Designing a nanobody against a bacterial nucleotidyltransferase domain-containing protein

Target, a bacterial nucleotidyltransferase domain-containing protein (possibly one domain of it): MVDATVMSAIRAYLDQVREAGIHVSRAVLFGSHARGQGGPDSDIDLVVIAPEFDPRPDRELVRRLWRVRATSDSRIEPIAAGVRQWEREDGSALLELARREGVEVG

Starting nanobody, numbered sequentially along the chain: QVQLQESGGGLVQAGGSLRLSCAASGSITSNTTYGWYRQAPGKQRELVAVIYGQRTAYADSVKGRFTISRDNAKNTVYLQMDSLRPEDTAVYYCNANDVRVPSDVYWGQGTQVTVSS

Computed backbone of the complex, before any changes:
Amino acid sequence: MVDATVMSAIRAYLDQVREAGIHVSRAVLFGSHARGQGGPDSDIDLVVIAPEFDPRPDRELVRRLWRVRATSDSRIEPIAAGVRQWEREDGSALLELARREGVEVG
Amino acid sequence: QVQLQESGGGLVQAGGSLRLSCAASGSITSNTTYGWYRQAPGKQRELVAVIYGQRTAYADSVKGRFTISRDNAKNTVYLQMDSLRPEDTAVYYCNANDVRVPSDVYWGQGTQVTVSS
Repeated sequence: MVDATVMSAIRAYLDQVREAGIHVSRAVLFGSHARGQGGPDSDIDLVVIAPEFDPRPDRELVRRLWRVRATSDSRIEPIAAGVRQWEREDGSALLELARREGVEVG
Repeated sequence: QVQLQESGGGLVQAGGSLRLSCAASGSITSNTTYGWYRQAPGKQRELVAVIYGQRTAYADSVKGRFTISRDNAKNTVYLQMDSLRPEDTAVYYCNANDVRVPSDVYWGQGTQVTVSS
């Protein structure tokens, strides 16, 4: 079970990402927090899924994700994924892990 | 931008060990994530192990038997395979991508591992 304060931090982050002009359709938490094993200093590994990242996000979009992280919760490690990319197996080992073990969040 | 070359495959008896290597060159950064996949004849390619940052993860079928590691000075990733079983027989592929932009996936050409009973 994911800790409620981690879920709140993620939702606040995603709201700020949306305010920054990225149309987040889905987000997936994986890693220790998704397994209920994360500590207060553990990274929050978060796949951010949006159509703007298809087929590949440009550097400005990636920088925007990291800028929002810097002003919200620095534990968040955002990973950009396109909607089509997420729906297809594309050979990304990290996204494959997130698909298998991740928890969809809001 | 990234070239990957696997080596270290071969024929080994069940219970034996092999160490696979994946030499990476090109646009390698600290954000580069590596995975090992395998594909047996007539089966889909499956994720075996991944290393990202200081963290690793494994498919359930290989946990406790396989270890992924890397040597950043050599830009090389390893898969130590112990307690090998005939069902581990496959072509093993290394792949890489940037952790922040995983859509840029690069693949090696593969190395054959055959485990005889």

Every structure and binding effect here was predicted by computer, not measured.

1. The first candidate was Arg55Lys in the binder's CDR2, where arginine formed salt bridges with the target's Asp43 and Asp45. The predicted outcome, against the starting design, was a gain. Lysine kept both bridges, while the binder's Pro102 lost contact with the target's Ile79. The smaller charged group may have fitted the acidic pair better. This became the running best.

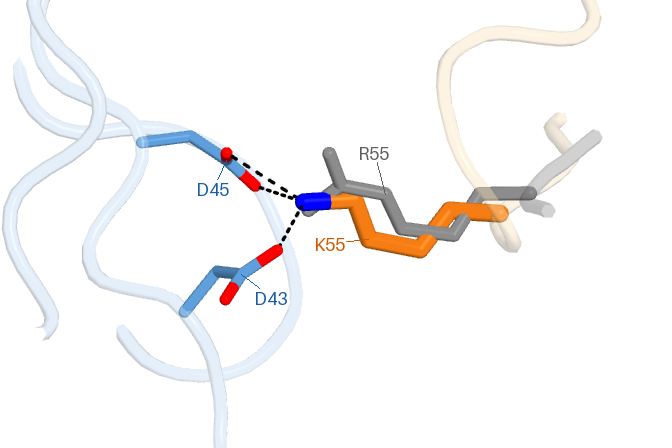
Arg55Lys by the target's Asp43 and Asp45, with the old side chain gray, the new one orange and target residues blue. These views use one predicted model apiece and draw its polar contacts as dashes; the description keeps to bonds found in a majority of the models.

2. Ser103Leu changed a CDR3 serine that only grazed the target's Pro55, Arg56 and Gln85. The modelled complex held about as tightly as the running best. Leucine found no lasting contact, so its extra hydrophobic surface probably went unused.

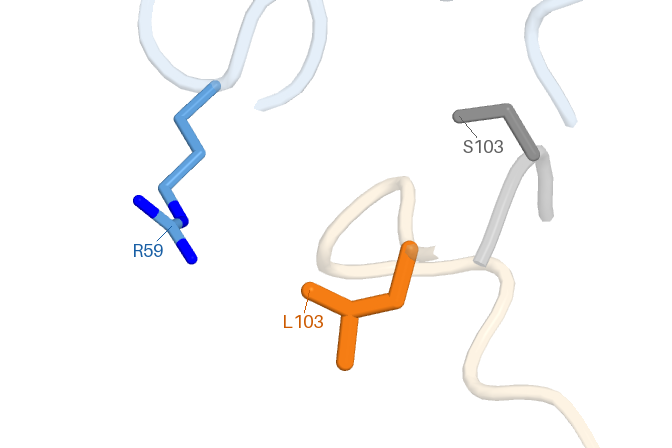
Ser103Leu with the target's Arg59, the old binder superimposed on the new pose.

3. Ser103Gln put a longer polar side chain at the same lightly engaged spot. Here was the deal: predicted binding stayed about the same. Glutamine lay against the target's Arg56 and Gln85 and hydrogen-bonded to the latter, but such a bond may only have replaced one to water.

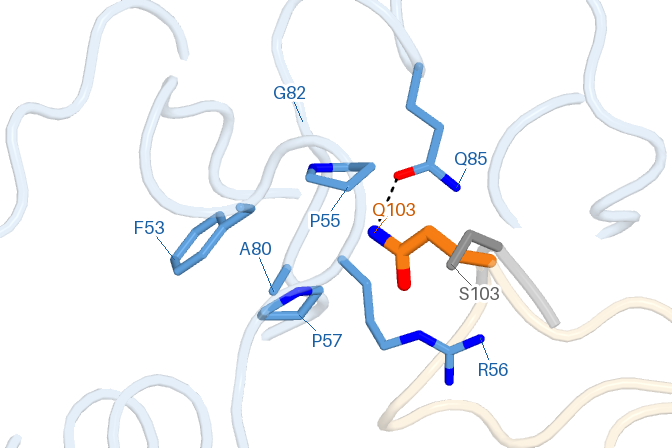
Ser103Gln with target residues including Pro55, Arg56 and Gln85.

4. Arg100Trp replaced a CDR3 arginine resting against the target's helical Val62 and Trp66. Introduced into this binder, it had no real effect on computed binding. Tryptophan kept both contacts and reached the target's Arg63 too. Arginine's long stem may already have covered the patch adequately.

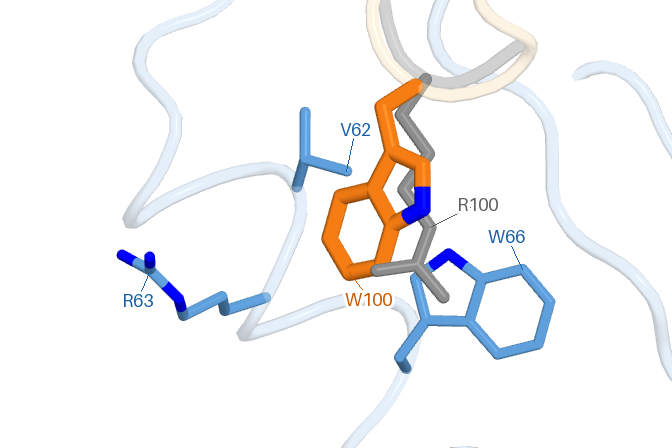
Arg100Trp with the target's Val62, Arg63 and Trp66.

5. Val50Gln changed a CDR2 valine that sat against the target's Ala93. Carrying it, the binder was predicted to bind far worse than the running best. No reliable bound arrangement emerged. A longer, polar side chain was probably a poor match for this close, nonpolar contact.

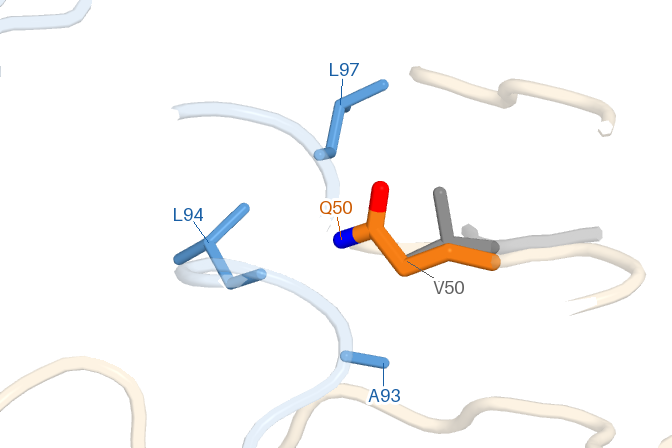
Val50Gln with the target's Ala93, Leu94 and Leu97.

6. Ser103Ala removed the hydroxyl from the binder's serine near the target's Pro55, Arg56 and Gln85. The prediction showed no change from the running best. Alanine skimmed the same residues, suggesting that the hydroxyl contributed little.

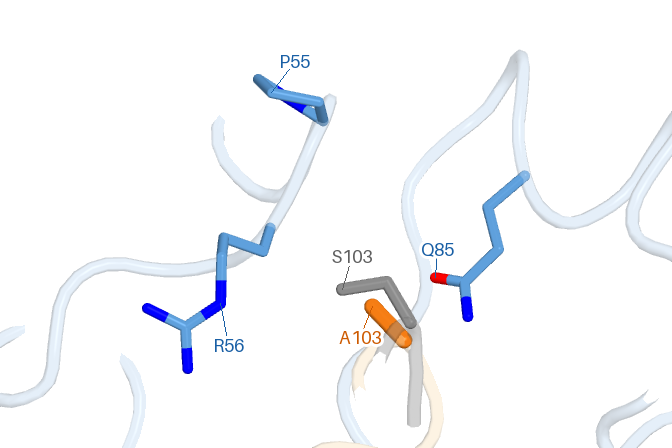
Ser103Ala with the target's Pro55, Arg56 and Gln85.

7. Ala57Val enlarged a CDR2 residue touching the target's Leu97. Compared with the running best, the computed result was a loss. Valine still met that leucine, and the binder's Val101 and Pro102 gained contacts with the target's Pro57 and Ile79, respectively. The contacts did not explain the loss, though space beside the helix may have been tight.

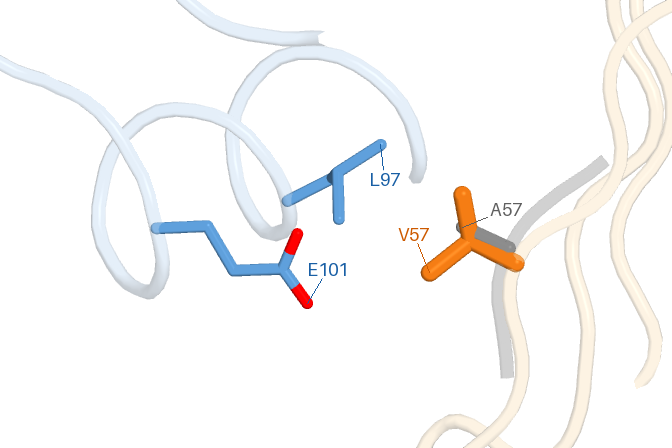
Ala57Val with the target's Leu97 and Glu101.

8. Asn95Leu replaced a CDR3 asparagine that hydrogen-bonded to the backbone of the target's Gly91. This complex was expected to hold less tightly than the running best. Leucine only brushed the target's Gly91 and Ala93, although the binder's Pro102 regained the target's Ile79. The likely cost was the hydrogen bond, which a hydrocarbon side chain cannot make.

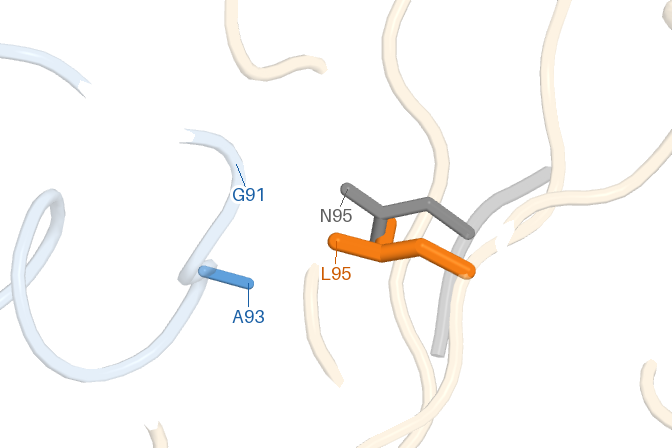
The binder's Asn95Leu with the target's Gly91 and Ala93.

9. Thr33Leu changed a CDR1 threonine in slight contact with the target's Leu94. Here the deal was far worse predicted binding. The binder had no dependable placement on the target. Pairing two leucines sounds attractive, but there was probably too little room for the longer side chain.

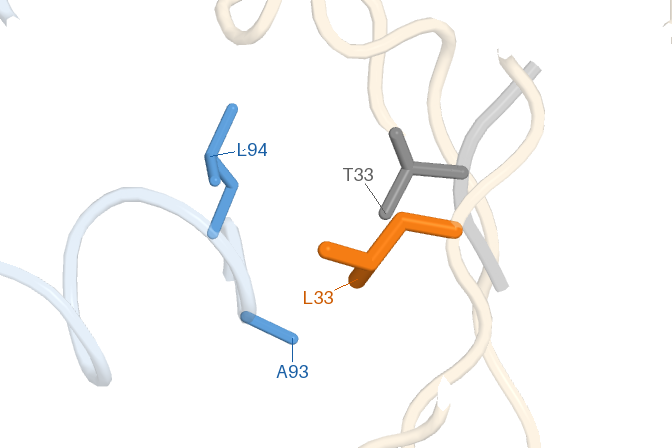
Thr33Leu with the target's Ala93 and Leu94.

10. Gly35Ile in CDR1 came with Pro102Tyr in CDR3. The glycine had grazed the target's Ala93, and the proline its Ala80, Gln85 and Ser92. Together, the swaps severely impaired predicted binding, and no convincing complex formed. Both added bulk, and losing proline could also have loosened the loop, but neither was tested alone.

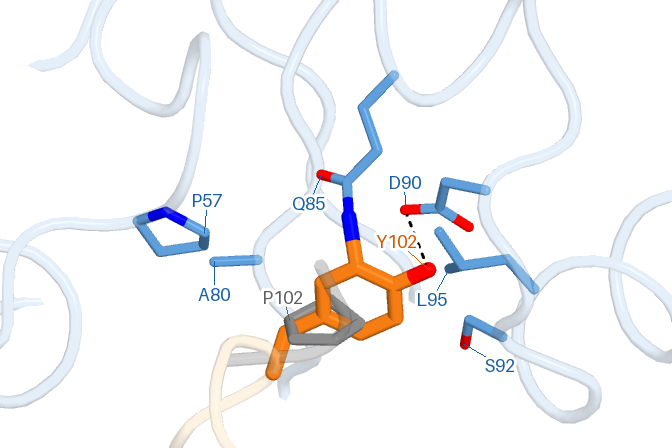
Pro102Tyr with target residues including Ala80, Gln85, Ser92 and Leu95.

11. Thr33Glu was paired with Tyr52Asp. The threonine lightly touched the target's Leu94, while the CDR2 tyrosine covered its Phe30, Leu94 and Leu97. With both swaps, the binder was expected to bind far worse than the running best, and its position was uncertain. The pair removed an aromatic ring and brought negative charges near a hydrophobic patch and the target's Asp45, so either could have been responsible.

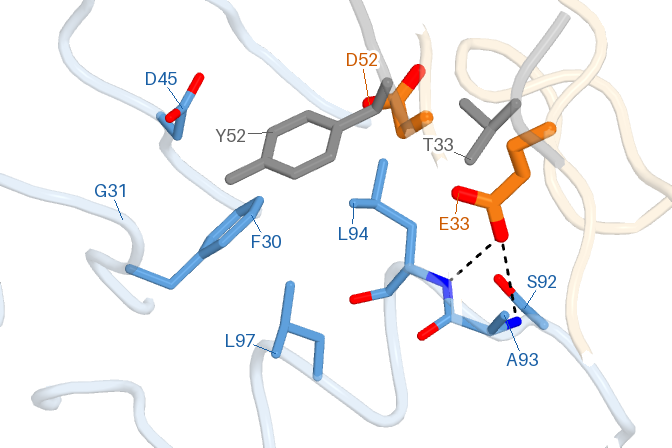
Tyr52Asp and Thr33Glu with target residues including Phe30, Asp45, Leu94 and Leu97.

12. Ala57Leu tried a longer side chain where the binder's alanine met the target's Leu97. In the prediction, this was a regression from the running best. Leucine kept that contact, and the same extra CDR3 contacts appeared as with valine. Two losses with larger residues suggested that this position preferred a small one.

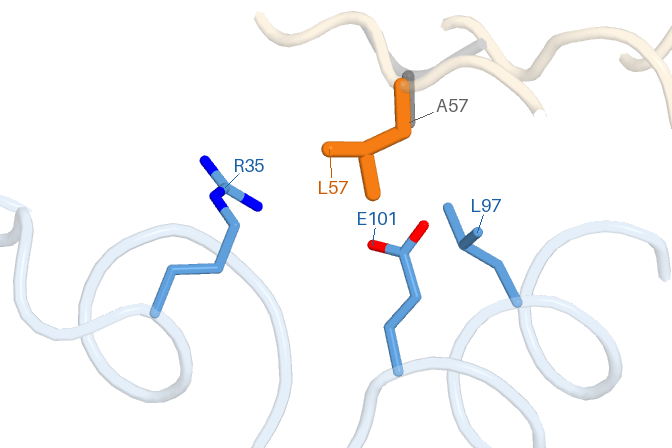
Ala57Leu with the target's Arg35, Leu97 and Glu101.

13. Tyr52Trp enlarged the binder's ring over the target's Phe30, Leu94 and Leu97. The modelled outcome against the running best was a gain. Tryptophan kept all three contacts and also touched and hydrogen-bonded to the target's Asp45, while the binder's Pro102 recovered the target's Ile79. An indole offers a broad nonpolar face and an NH donor, which plausibly suited a hydrophobic patch bordered by an acid. This became the running best.

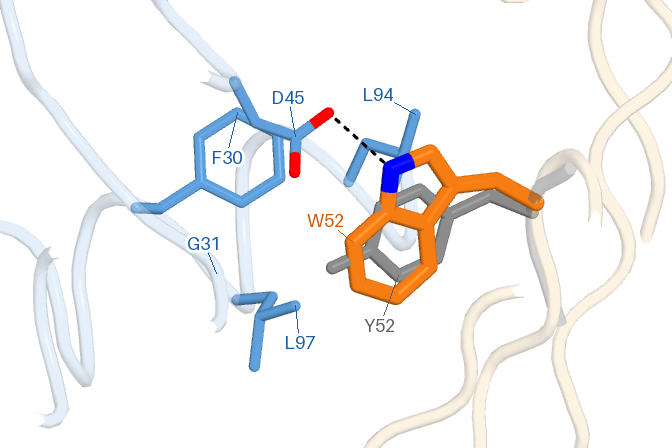
Tyr52Trp with the target's Phe30, Gly31, Asp45, Leu94 and Leu97.

14. Thr33Ser came with Arg100Tyr. The threonine now rested against the target's Leu94, and the arginine against its Val62 and Trp66. The complex was computed to hold about as tightly as the running best. Serine kept its contact. Tyrosine left the target's Val62 but retained Trp66, hydrogen-bonded to Glu77 and made a backbone hydrogen bond with Ala80. The binder's Val101 picked up the target's Val62, and the binder's Pro102 backbone bonded to the target's Gln85. Why these additions brought no net benefit was unclear, and neither swap was kept.

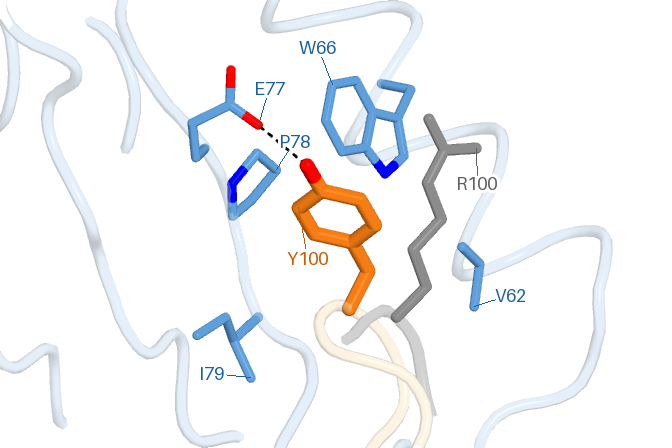
Arg100Tyr with target residues including Val62, Trp66 and Glu77.

15. Val99Ala trimmed a CDR3 valine lying against the target's Ile79 and Leu94. The deal with this one was roughly unchanged predicted binding. Alanine scarcely reached either residue, so valine's packing apparently added little overall. The running best kept valine.

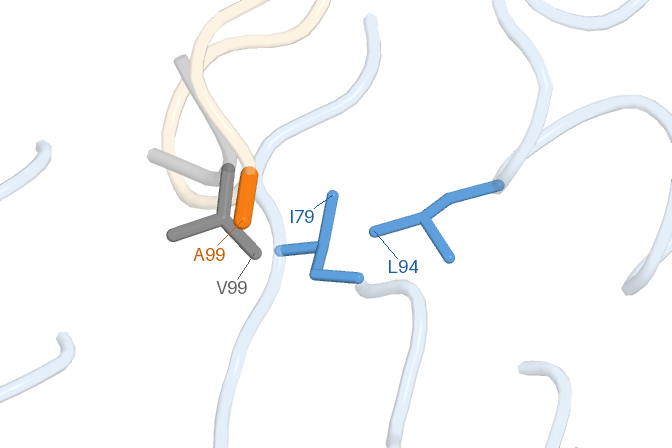
Val99Ala with the target's Ile79 and Leu94.

16. Thr33Ser returned alongside Ser103Val. The threonine contacted the target's Leu94, and the serine at 103 skimmed its Pro55, Arg56 and Gln85. Introduced together, the swaps improved predicted binding. Ser33 kept its contact, and Val103 settled against the target's Arg56. The binder's Asn97 gained a hydrogen bond to the target's Ser92, and contact with the target's Val62 passed from the binder's Arg100 to Val101. CDR3 may have seated better, but neither swap could be credited alone. Both entered the running best.

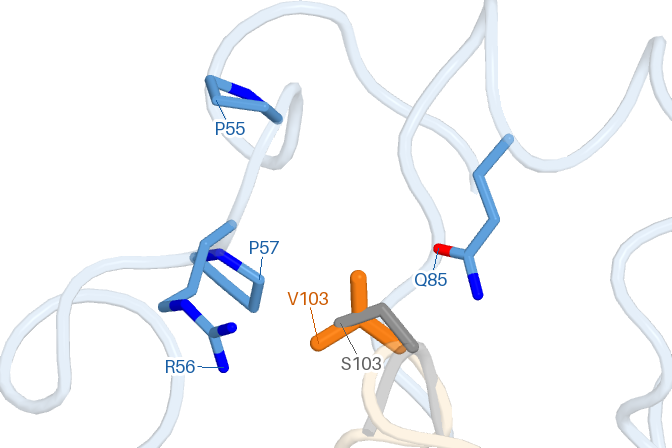
Ser103Val with the target's Pro55, Arg56, Pro57 and Gln85.

17. Ser33Ala stripped the hydroxyl from the binder's new serine beside the target's Leu94. Carrying it, the binder was predicted to bind like the running best. Alanine held the contact, although the binder's Asn97 lost its bond to the target's Ser92. Small size seemed to matter more here than the hydroxyl. Serine stayed.

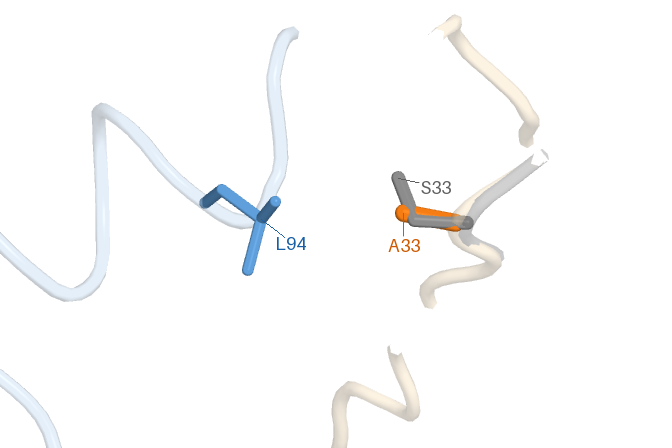
Ser33Ala with the target's Leu94.

18. Val99Ala was tried again, now with Ser33 and Val103 in the binder, where valine still touched the target's Ile79 and Leu94. The computed result was an improvement on the running best, and the swap was kept. Alanine again made only glancing contact, so the contacts did not explain the gain. Since it had been neutral earlier, its value may have depended on the two intervening swaps.

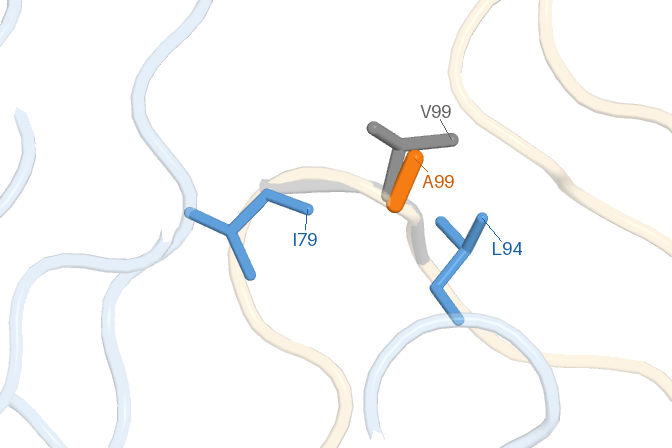
Val99Ala in the Ser33 and Val103 binder, with the target's Ile79 and Leu94.

The last candidate was the best overall, carrying Thr33Ser, Tyr52Trp, Arg55Lys, Val99Ala and Ser103Val. It had a confidently modelled interface and was predicted to bind far better than the start.

Final nanobody: QVQLQESGGGLVQAGGSLRLSCAASGSITSNTSYGWYRQAPGKQRELVAVIWGQKTAYADSVKGRFTISRDNAKNTVYLQMDSLRPEDTAVYYCNANDARVPVDVYWGQGTQVTVSS

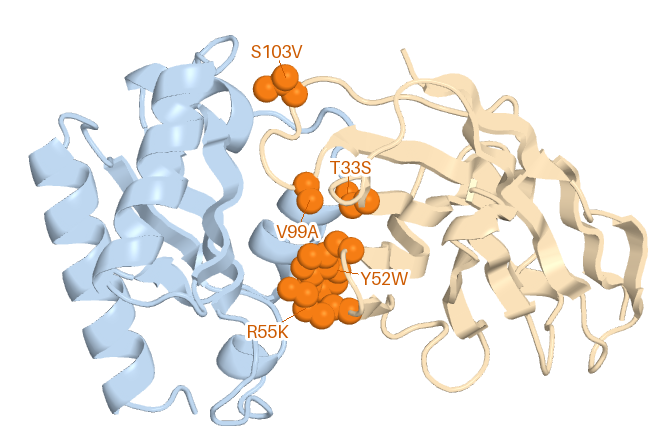
The final complex, with the target pale blue, the binder pale orange and the side chains changed from the start as orange spheres.

So what does this target want? The predictions favor a close fit around its Gly91 to Leu97 stretch, where a loop runs into a helix. On the binder, that means small residues at 33 and 57, a compact nonpolar valine at 50, and hydrogen bonds from Asn95 and Tyr37 to the target's backbone. They also favor tryptophan at binder position 52, bridging the target's Phe30, Leu94, Leu97 and Asp45, and lysine at 55 facing its Asp43 and Asp45.

Parts of CDR3 look more tolerant. Position 100 accepted aromatics without predicted benefit, while Val103 helped as part of a pair and Ala99 only after that pair was in place. The binder's Asp104 salt bridge to the target's Arg56, and its Val105 and Trp107 contacts around the target's Gly91, were present at both start and finish but never tested.

The predictions argue against leucine at binder position 33, larger hydrophobic residues at 57, glutamine at 50 and giving up the hydrogen bond at 95. They also disfavor the acidic pair at 33 and 52 and the bulky pair at 35 and 102, though only as combinations.